# Substitutions in a nanobody against a DUF982 protein

The target is a DUF982 domain-containing protein from Hyphomicrobiales.

Target sequence: MNDRTFDRPVLVKNGQFLIEEIGCLADAFEFLEEWPKNRRGPIYDTAFRACQRAHDGHIPLSVARDAFAGFARSAKVLEDVSAAMPWMAGNTGRATA

Starting nanobody, numbered sequentially rather than by an antibody scheme: QVQLVESGGGLVQAGGSLRLSCAASGRTFSDYSMGWFRQAPGKEREFVAAITRGVQIPYYADSVKGRFTISRDNAKNTVYLQMNSLKPEDTAVYYCAAGRSSTKLYSEKRYDYWGQGTQVTVSS

A model of the two together, with the target as the first chain:
Amino acid sequence: MNDRTFDRPVLVKNGQFLIEEIGCLADAFEFLEEWPKNRRGPIYDTAFRACQRAHDGHIPLSVARDAFAGFARSAKVLEDVSAAMPWMAGNTGRATA
Amino acid sequence: QVQLVESGGGLVQAGGSLRLSCAASGRTFSDYSMGWFRQAPGKEREFVAAITRGVQIPYYADSVKGRFTISRDNAKNTVYLQMNSLKPEDTAVYYCAAGRSSTKLYSEKRYDYWGQGTQVTVSS
């Protein structure tokens, strides 16, 4: 159960110009572990612990996803799905690594 | 628990096109990000293209940008690599790969399942 993917991915800015899809707990843990230590406040701690508890099977995956999205919003890296990938048809042709 | 089978490889003249397919079986295909890698004789395997599982963000190696297009069809459990303007240096065994991560998809470490590969040969 804990290796399931999020129902809705969280999109984040990584650097100034890249949009990344955070689609599972492993993605979220990696983003959090790469976050600068001097910018890890209570909202970061809440998100990290929620992801840990979801990984251990103690809370729903959706709760961890929402906690991570809250962290991303507070850190000003959260992206809107509609702005990053309008229409799921992929007709913008954007986003390259 | 996921099996991947590539198809569509073959011999093609330089400037030509091929479309590779990778059919997935097993658990839900939509849960996996998909990647294409290639290995030419005497070289290390290298990243070609990837597409995320959720919102389907494509990524490309610099050497193929503008020539190759990755896409996926979740209803058919298949990922495609459309290869246009092929060059002799594109000659390689092409591998399809699947993993649950959506980040750093240029890294082979992100992929848990791999196909057996399909040969693409571009003649001059």

Every structure and binding outcome here is a computed prediction, and nothing has been measured.

## I57V + K104Q

Predicted binding after I57V + K104Q is reduced, and the candidate has no reliable docked structure. In the parent sequence, CDR2 Ile57 only grazes the target, while CDR3 Lys104 forms salt bridges with target Glu30 and Glu34. Losing that charge is the likelier cause, although the substitutions are not separated. Neither is kept.

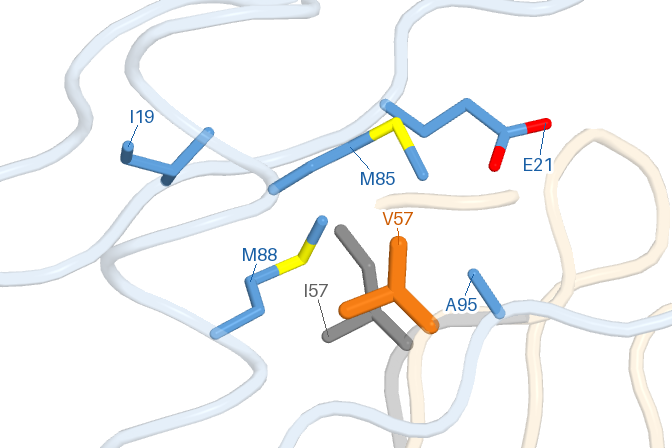
I57V near target Ile19 and Glu21, with the old side chain gray, the new one orange and target residues blue. In every panel, a dashed line is a polar contact in that particular model; the description keeps to bonds found in a majority of the models.

## P58W + S102L

When P58W + S102L is modeled, the complex is destabilized, and the binder cannot be placed with certainty. CDR2 Pro58 is peripheral, but CDR3 Ser102 hydrogen-bonds to target Glu21 and, through its backbone, to Asp27. Leucine lacks the hydroxyl, and either added bulk could interfere. The parent sequence stands.

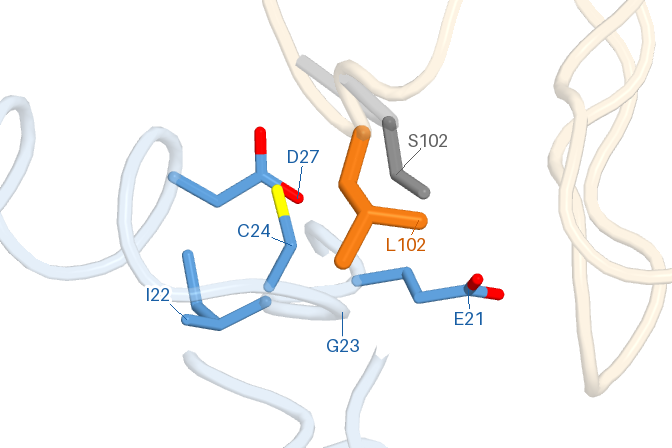
S102L laid onto the parent's pose, beside target Glu21, Gly23 and Asp27.

## S101T + T103K

With S101T + T103K, binding rises, per model. The binder settles into a different position, and CDR3 Lys103 trades threonine's hydrogen bond to target Glu30 for salt bridges with Glu20 and Glu34, its chain lying along Ile22, Asp27 and Glu30. A long, positive side chain plausibly suits this acidic stretch between strand and helix.

Binder Thr101 gives up serine's hydrogen bond to target Asp27, while binder Arg100 gains a salt bridge with target Asp3. The pair shares the credit and enters the parent sequence.

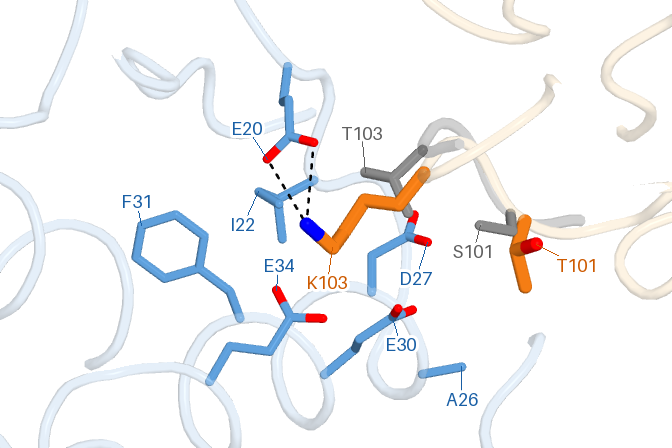
T103K and S101T with target Glu20, Ile22, Asp27, Glu30 and Glu34.

## S102G + K103S

For the S102G + K103S candidate, predicted binding deteriorates sharply, and no dependable complex emerges. The pair removes both the hydroxyl facing target Glu21 and the charge reaching Glu20 and Glu34, which probably leaves CDR3 poorly anchored. It is set aside.

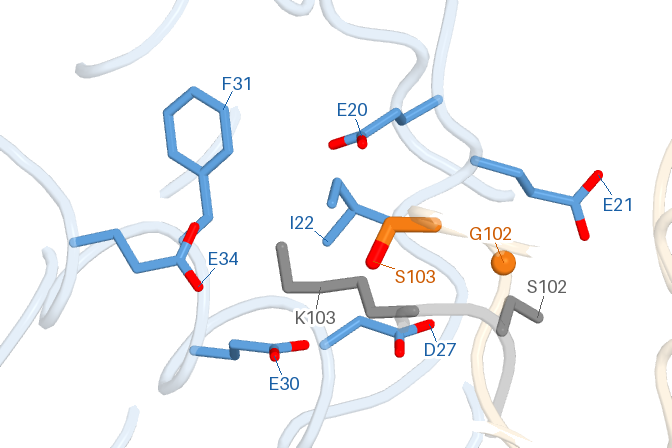
K103S and S102G with target Glu20, Glu21, Asp27 and Glu34.

## V55Y + R100I

With V55Y + R100I installed, the nanobody is expected to be a superior binder. CDR2 Val55 touches target Leu11, Met85 and Met88. Tyrosine lies against Pro9, Leu11, Glu21 and Val81, adds a hydrogen bond to the Pro9 backbone and keeps the backbone bond to Glu21. A ring with a polar tip seems well matched to this largely nonpolar patch.

CDR3 Ile100 still touches target Asp3, without a salt bridge. Elsewhere, binder Arg53 gains a hydrogen bond to the target's Phe6 backbone. Both substitutions carry forward.

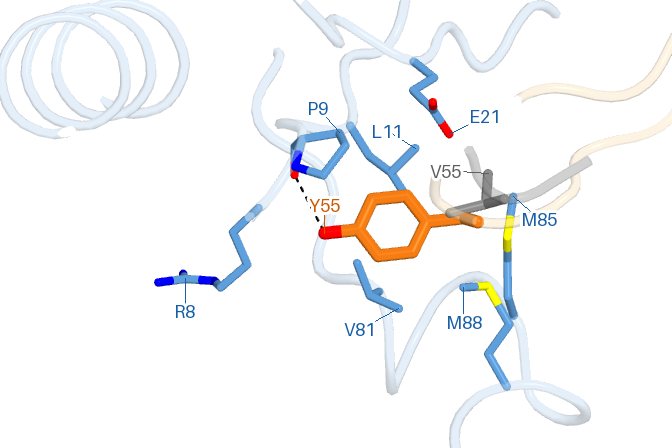
V55Y among target Pro9, Leu11, Glu21 and Val81.

## I100R

Predicted binding after I100R is essentially unchanged. The restored arginine only brushes the target's N-terminal region and does not recover its salt bridge with Asp3. This suggests that Tyr55 supplied the preceding gain. The parent sequence retains Ile100.

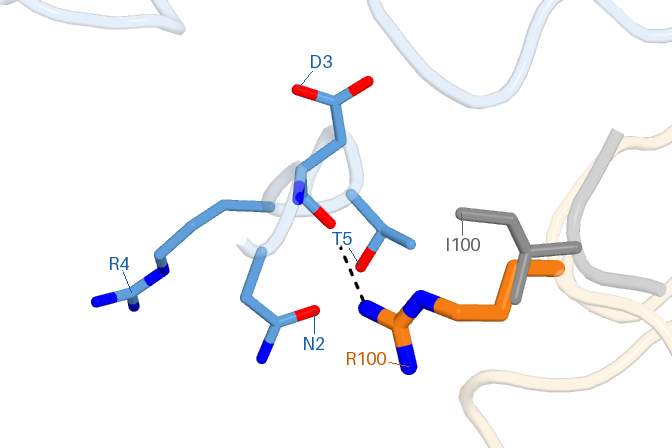
I100R beside target Asp3, Arg4 and Thr5.

## R110K

When R110K is modeled, the complex is stabilized. Either residue at this CDR3 position forms a salt bridge with target Glu30, so the local contacts do not explain the gain. Further away, binder Tyr55 picks up target Met85. Lys110 joins the parent sequence.

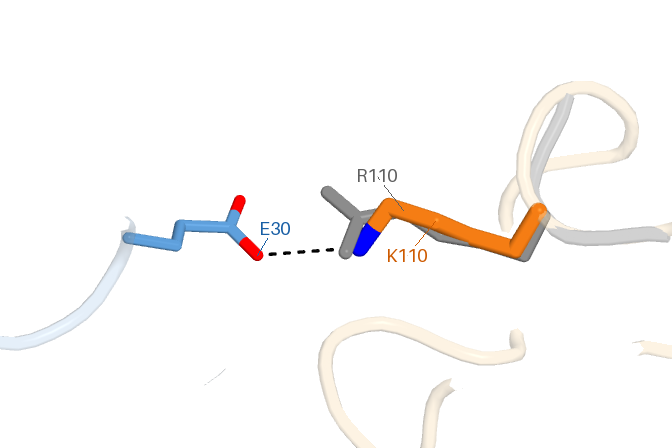
R110K opposite target Glu30.

## Y55V

With Y55V, binding drops, per model. Valine keeps the backbone bond to target Glu21 and the contact with Leu11, but loses Pro9, Val81, Met85 and Met88. The binder moves, and its Ile57 also leaves target Met85. This isolated reversal supports the value of tyrosine's reach, and Tyr55 stays.

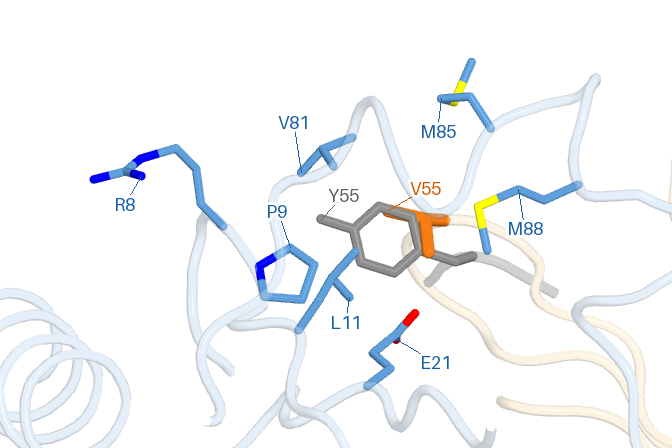
Y55V with target Pro9, Leu11, Val81, Met85 and Met88.

## Y55V + K103T

For the Y55V + K103T candidate, predicted binding deteriorates. Val55 again misses target Pro9 and Val81. Thr103 hydrogen-bonds to target Asp27 and Glu30 but cannot supply lysine's salt bridges to Glu20 and Glu34. Because Y55V is already unfavorable alone, the cost of K103T remains uncertain. Neither is adopted.

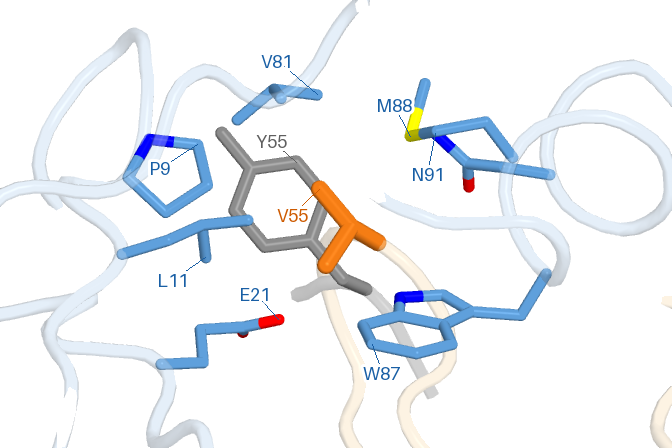
Y55V with target Pro9, Leu11, Glu21 and Met88.

## I100V + S102P

With I100V + S102P installed, the nanobody is expected to be a far inferior binder, with no trustworthy placement on the target. Binder position 100 makes little contact and has tolerated arginine, so suspicion falls on Pro102. Proline has neither the hydroxyl for target Glu21 nor a backbone NH to offer Asp27. The parent sequence is unchanged.

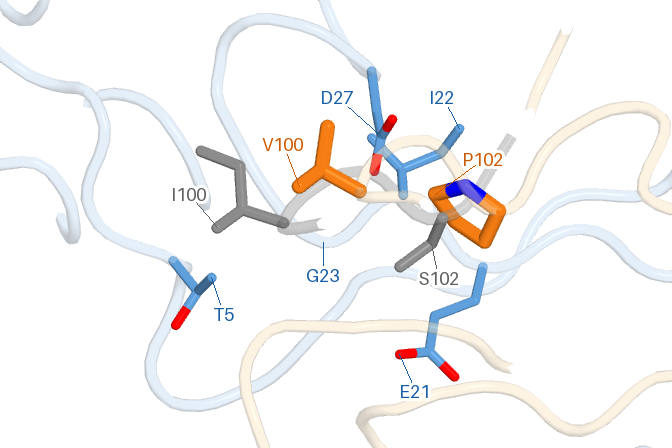
S102P and I100V near target Thr5, Glu21 and Asp27.

## S102Y

Predicted binding after S102Y is greatly reduced. Tyrosine spreads over target Pro9, Gly23 and Cys24 but loses serine's hydrogen bond to Glu21. Binder Arg53 also loses its bonds to the target's Phe6 and Gly23 backbones.

New salt bridges, from binder Arg53 to target Asp3 and binder Lys103 to target Glu30, do not compensate. The site appears to need a small, well-placed hydrogen-bond donor more than extra contact area, so Ser102 remains.

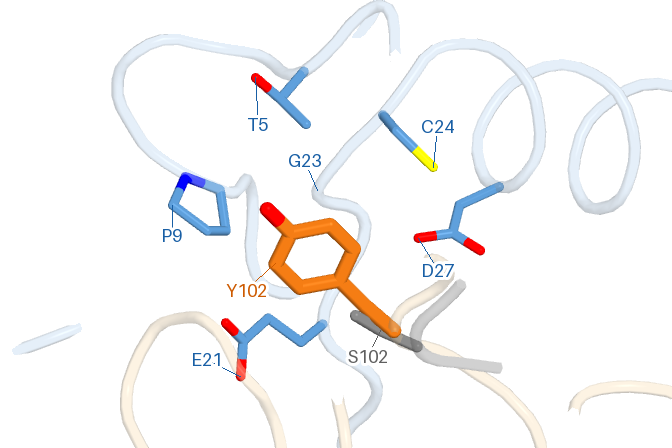
S102Y among target Pro9, Glu21, Gly23, Cys24 and Asp27.

## R53A + I57L

When R53A + I57L is modeled, the complex is stabilized. In CDR2, Ala53 gives up arginine's contact with target Thr5 and its bonds to the Phe6 and Gly23 backbones, while Leu57 rests against target Met85 as isoleucine does. The contacts offer no explanation for the gain, and neither substitution is tested alone, but Arg53 appears dispensable. Both pass into the parent sequence.

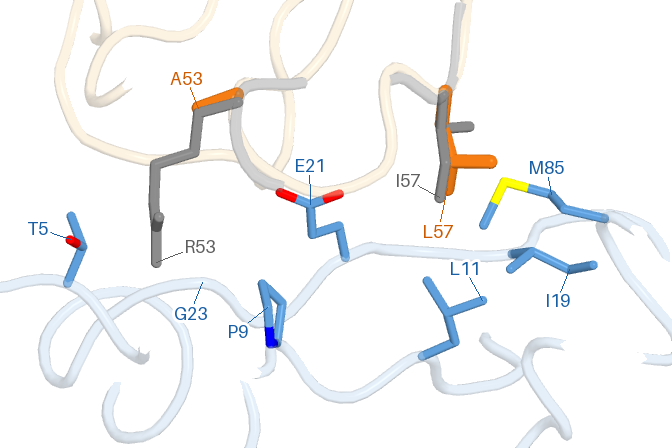
I57L and R53A with target Thr5, Glu21, Gly23 and Met85.

## Y55P + K110W

With Y55P + K110W, binding drops steeply, per model, and no credible binding mode is found. Proline removes the ring covering the target's nonpolar patch and probably disrupts the backbone bond to Glu21. Tryptophan cannot form a salt bridge with target Glu30. Either loss could matter, and both substitutions are dropped.

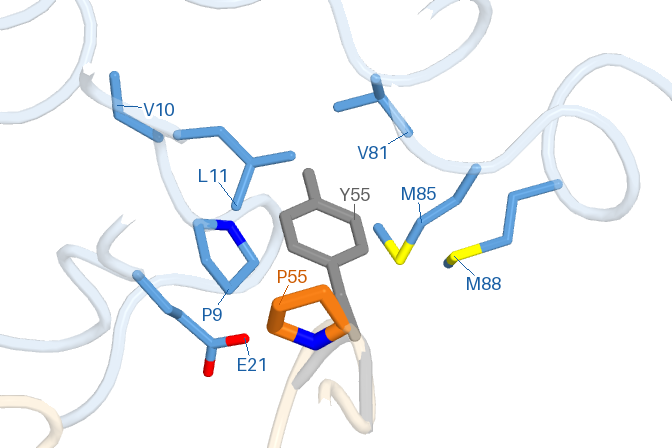
Y55P laid onto the parent's pose, near target Pro9, Leu11 and Glu21.

## T101Y

For the T101Y candidate, predicted binding deteriorates severely. Binder Thr101 only skims target Cys24, Ala26 and Asp27, and tyrosine makes just a glancing contact with Glu30. The binder is repositioned, however, and its Leu57 loses target Met85. The ring may be too large for the original arrangement. Thr101 is retained.

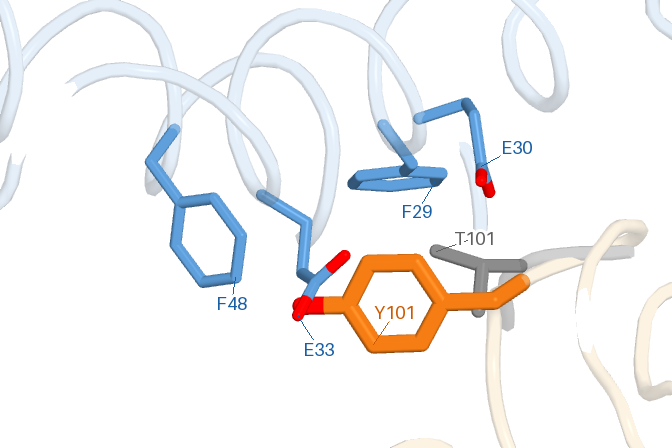
T101Y with the parent laid onto the new pose, near target Phe29, Glu30 and Glu33.

## Y55V

With Y55V installed in the parent sequence that now carries Ala53 and Leu57, the nanobody is expected to be a much inferior binder. Valine again keeps only target Leu11 and the backbone bond to Glu21, and binder Leu57 loses target Met85. The penalty is larger than before, perhaps because CDR2 relies more on tyrosine once Arg53 is gone. Tyr55 stays.

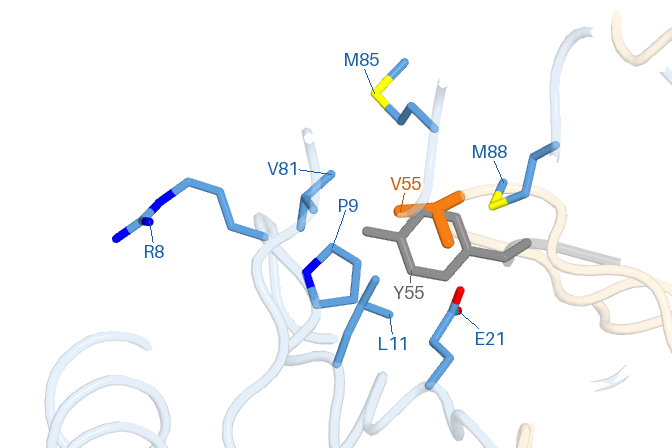
Y55V with target Pro9, Leu11, Glu21, Val81 and Met85.

## L57R + K110R

Predicted binding after L57R + K110R is reduced. Arg57 reaches target Ile19 and Glu21 as well as Met85, but forms no salt bridge, while Arg110 preserves the one to target Glu30. The binder shifts, and its Ser102 loses the hydrogen bond to target Glu21. Lysine has already outperformed arginine at 110, so Arg57 cannot take all the blame. Neither is kept.

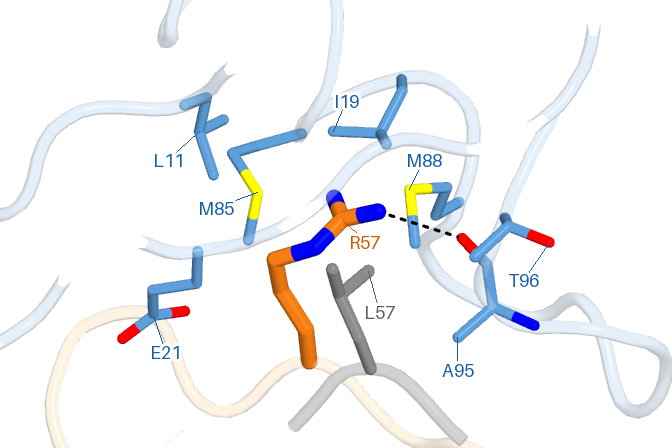
L57R near target Ile19, Glu21 and Met85.

## Y55G + K103A

When Y55G + K103A is modeled, the complex is strongly destabilized. Backbone bonds to target Glu21 and Asp27 survive, but the tyrosine's contacts and the lysine's salt bridges disappear. The binder reseats, gaining some backbone hydrogen bonds while its Lys104 loses the salt bridge to target Glu30. Backbone bonding apparently cannot replace these side chains, and the parent sequence stands.

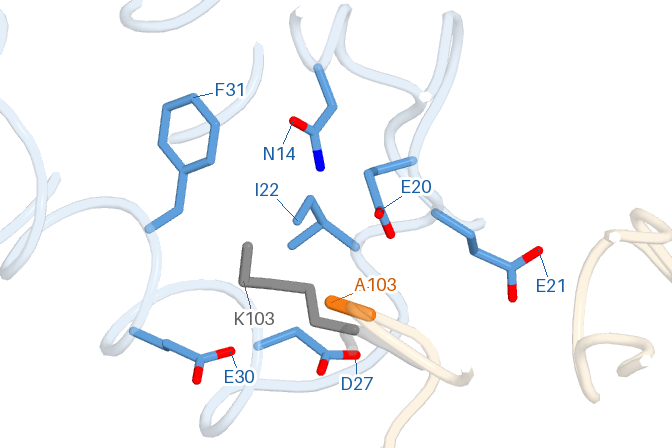
K103A with target Glu20, Ile22, Asp27 and Glu30.

## S102R

With S102R, binding drops, per model. Arginine replaces serine's hydrogen bond to target Glu21 with a salt bridge, touches Gly23 and keeps the backbone bond to Asp27. The penalty is milder than with tyrosine, possibly because a polar link to Glu21 survives, but the compact serine still seems to fit better and is retained.

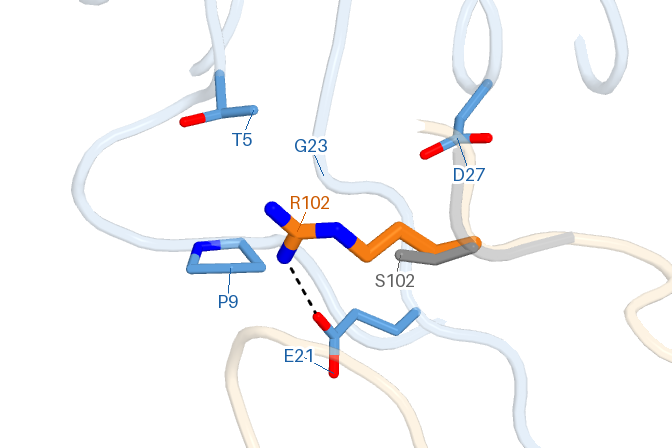
S102R beside target Glu21, Gly23 and Asp27.

## The resulting design

The best design carries R53A + V55Y + I57L + R100I + S101T + T103K + R110K. It is predicted to bind far better than the starting nanobody, with a confidently modeled interface.

Final sequence: QVQLVESGGGLVQAGGSLRLSCAASGRTFSDYSMGWFRQAPGKEREFVAAITAGYQLPYYADSVKGRFTISRDNAKNTVYLQMNSLKPEDTAVYYCAAGITSKKLYSEKKYDYWGQGTQVTVSS

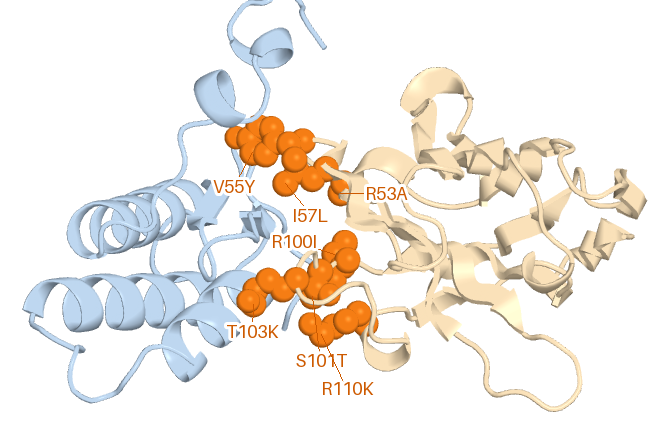
The final complex, with the target pale blue, the binder pale orange and side chains that differ from the start as orange spheres.

## What this target wants from a binder

The predictions favor a CDR2 that grips the target's Ile19 to Ile22 strand and covers the neighboring nonpolar patch. Target Glu21 is the hub, hydrogen-bonded by binder Thr52 and Ser102 and by the backbones of Gly54 and Tyr55, while binder Tyr59 bonds to the target's Ile19 backbone. Tyrosine at binder position 55 has the clearest support, spanning target Pro9, Leu11, Val81, Met85 and Met88. Leucine at 57 complements it, and alanine suffices at 53.

In CDR3, the predictions favor positive side chains facing the target's acidic surface: Lys103 for Glu20 and Glu34, Lys104 for Glu30 and Glu34, and Lys110, in preference to arginine, for Glu30. The evidence for Lys103 and Lys104 comes only from paired substitutions. Binder position 102 is best left as serine and 101 kept small, while 100 accepts isoleucine or arginine.

The predictions argue against shrinking Tyr55, neutralizing these lysines, putting proline where the backbone hydrogen-bonds to the target, and adding bulk at 101 or 102, even when that bulk brings new contacts.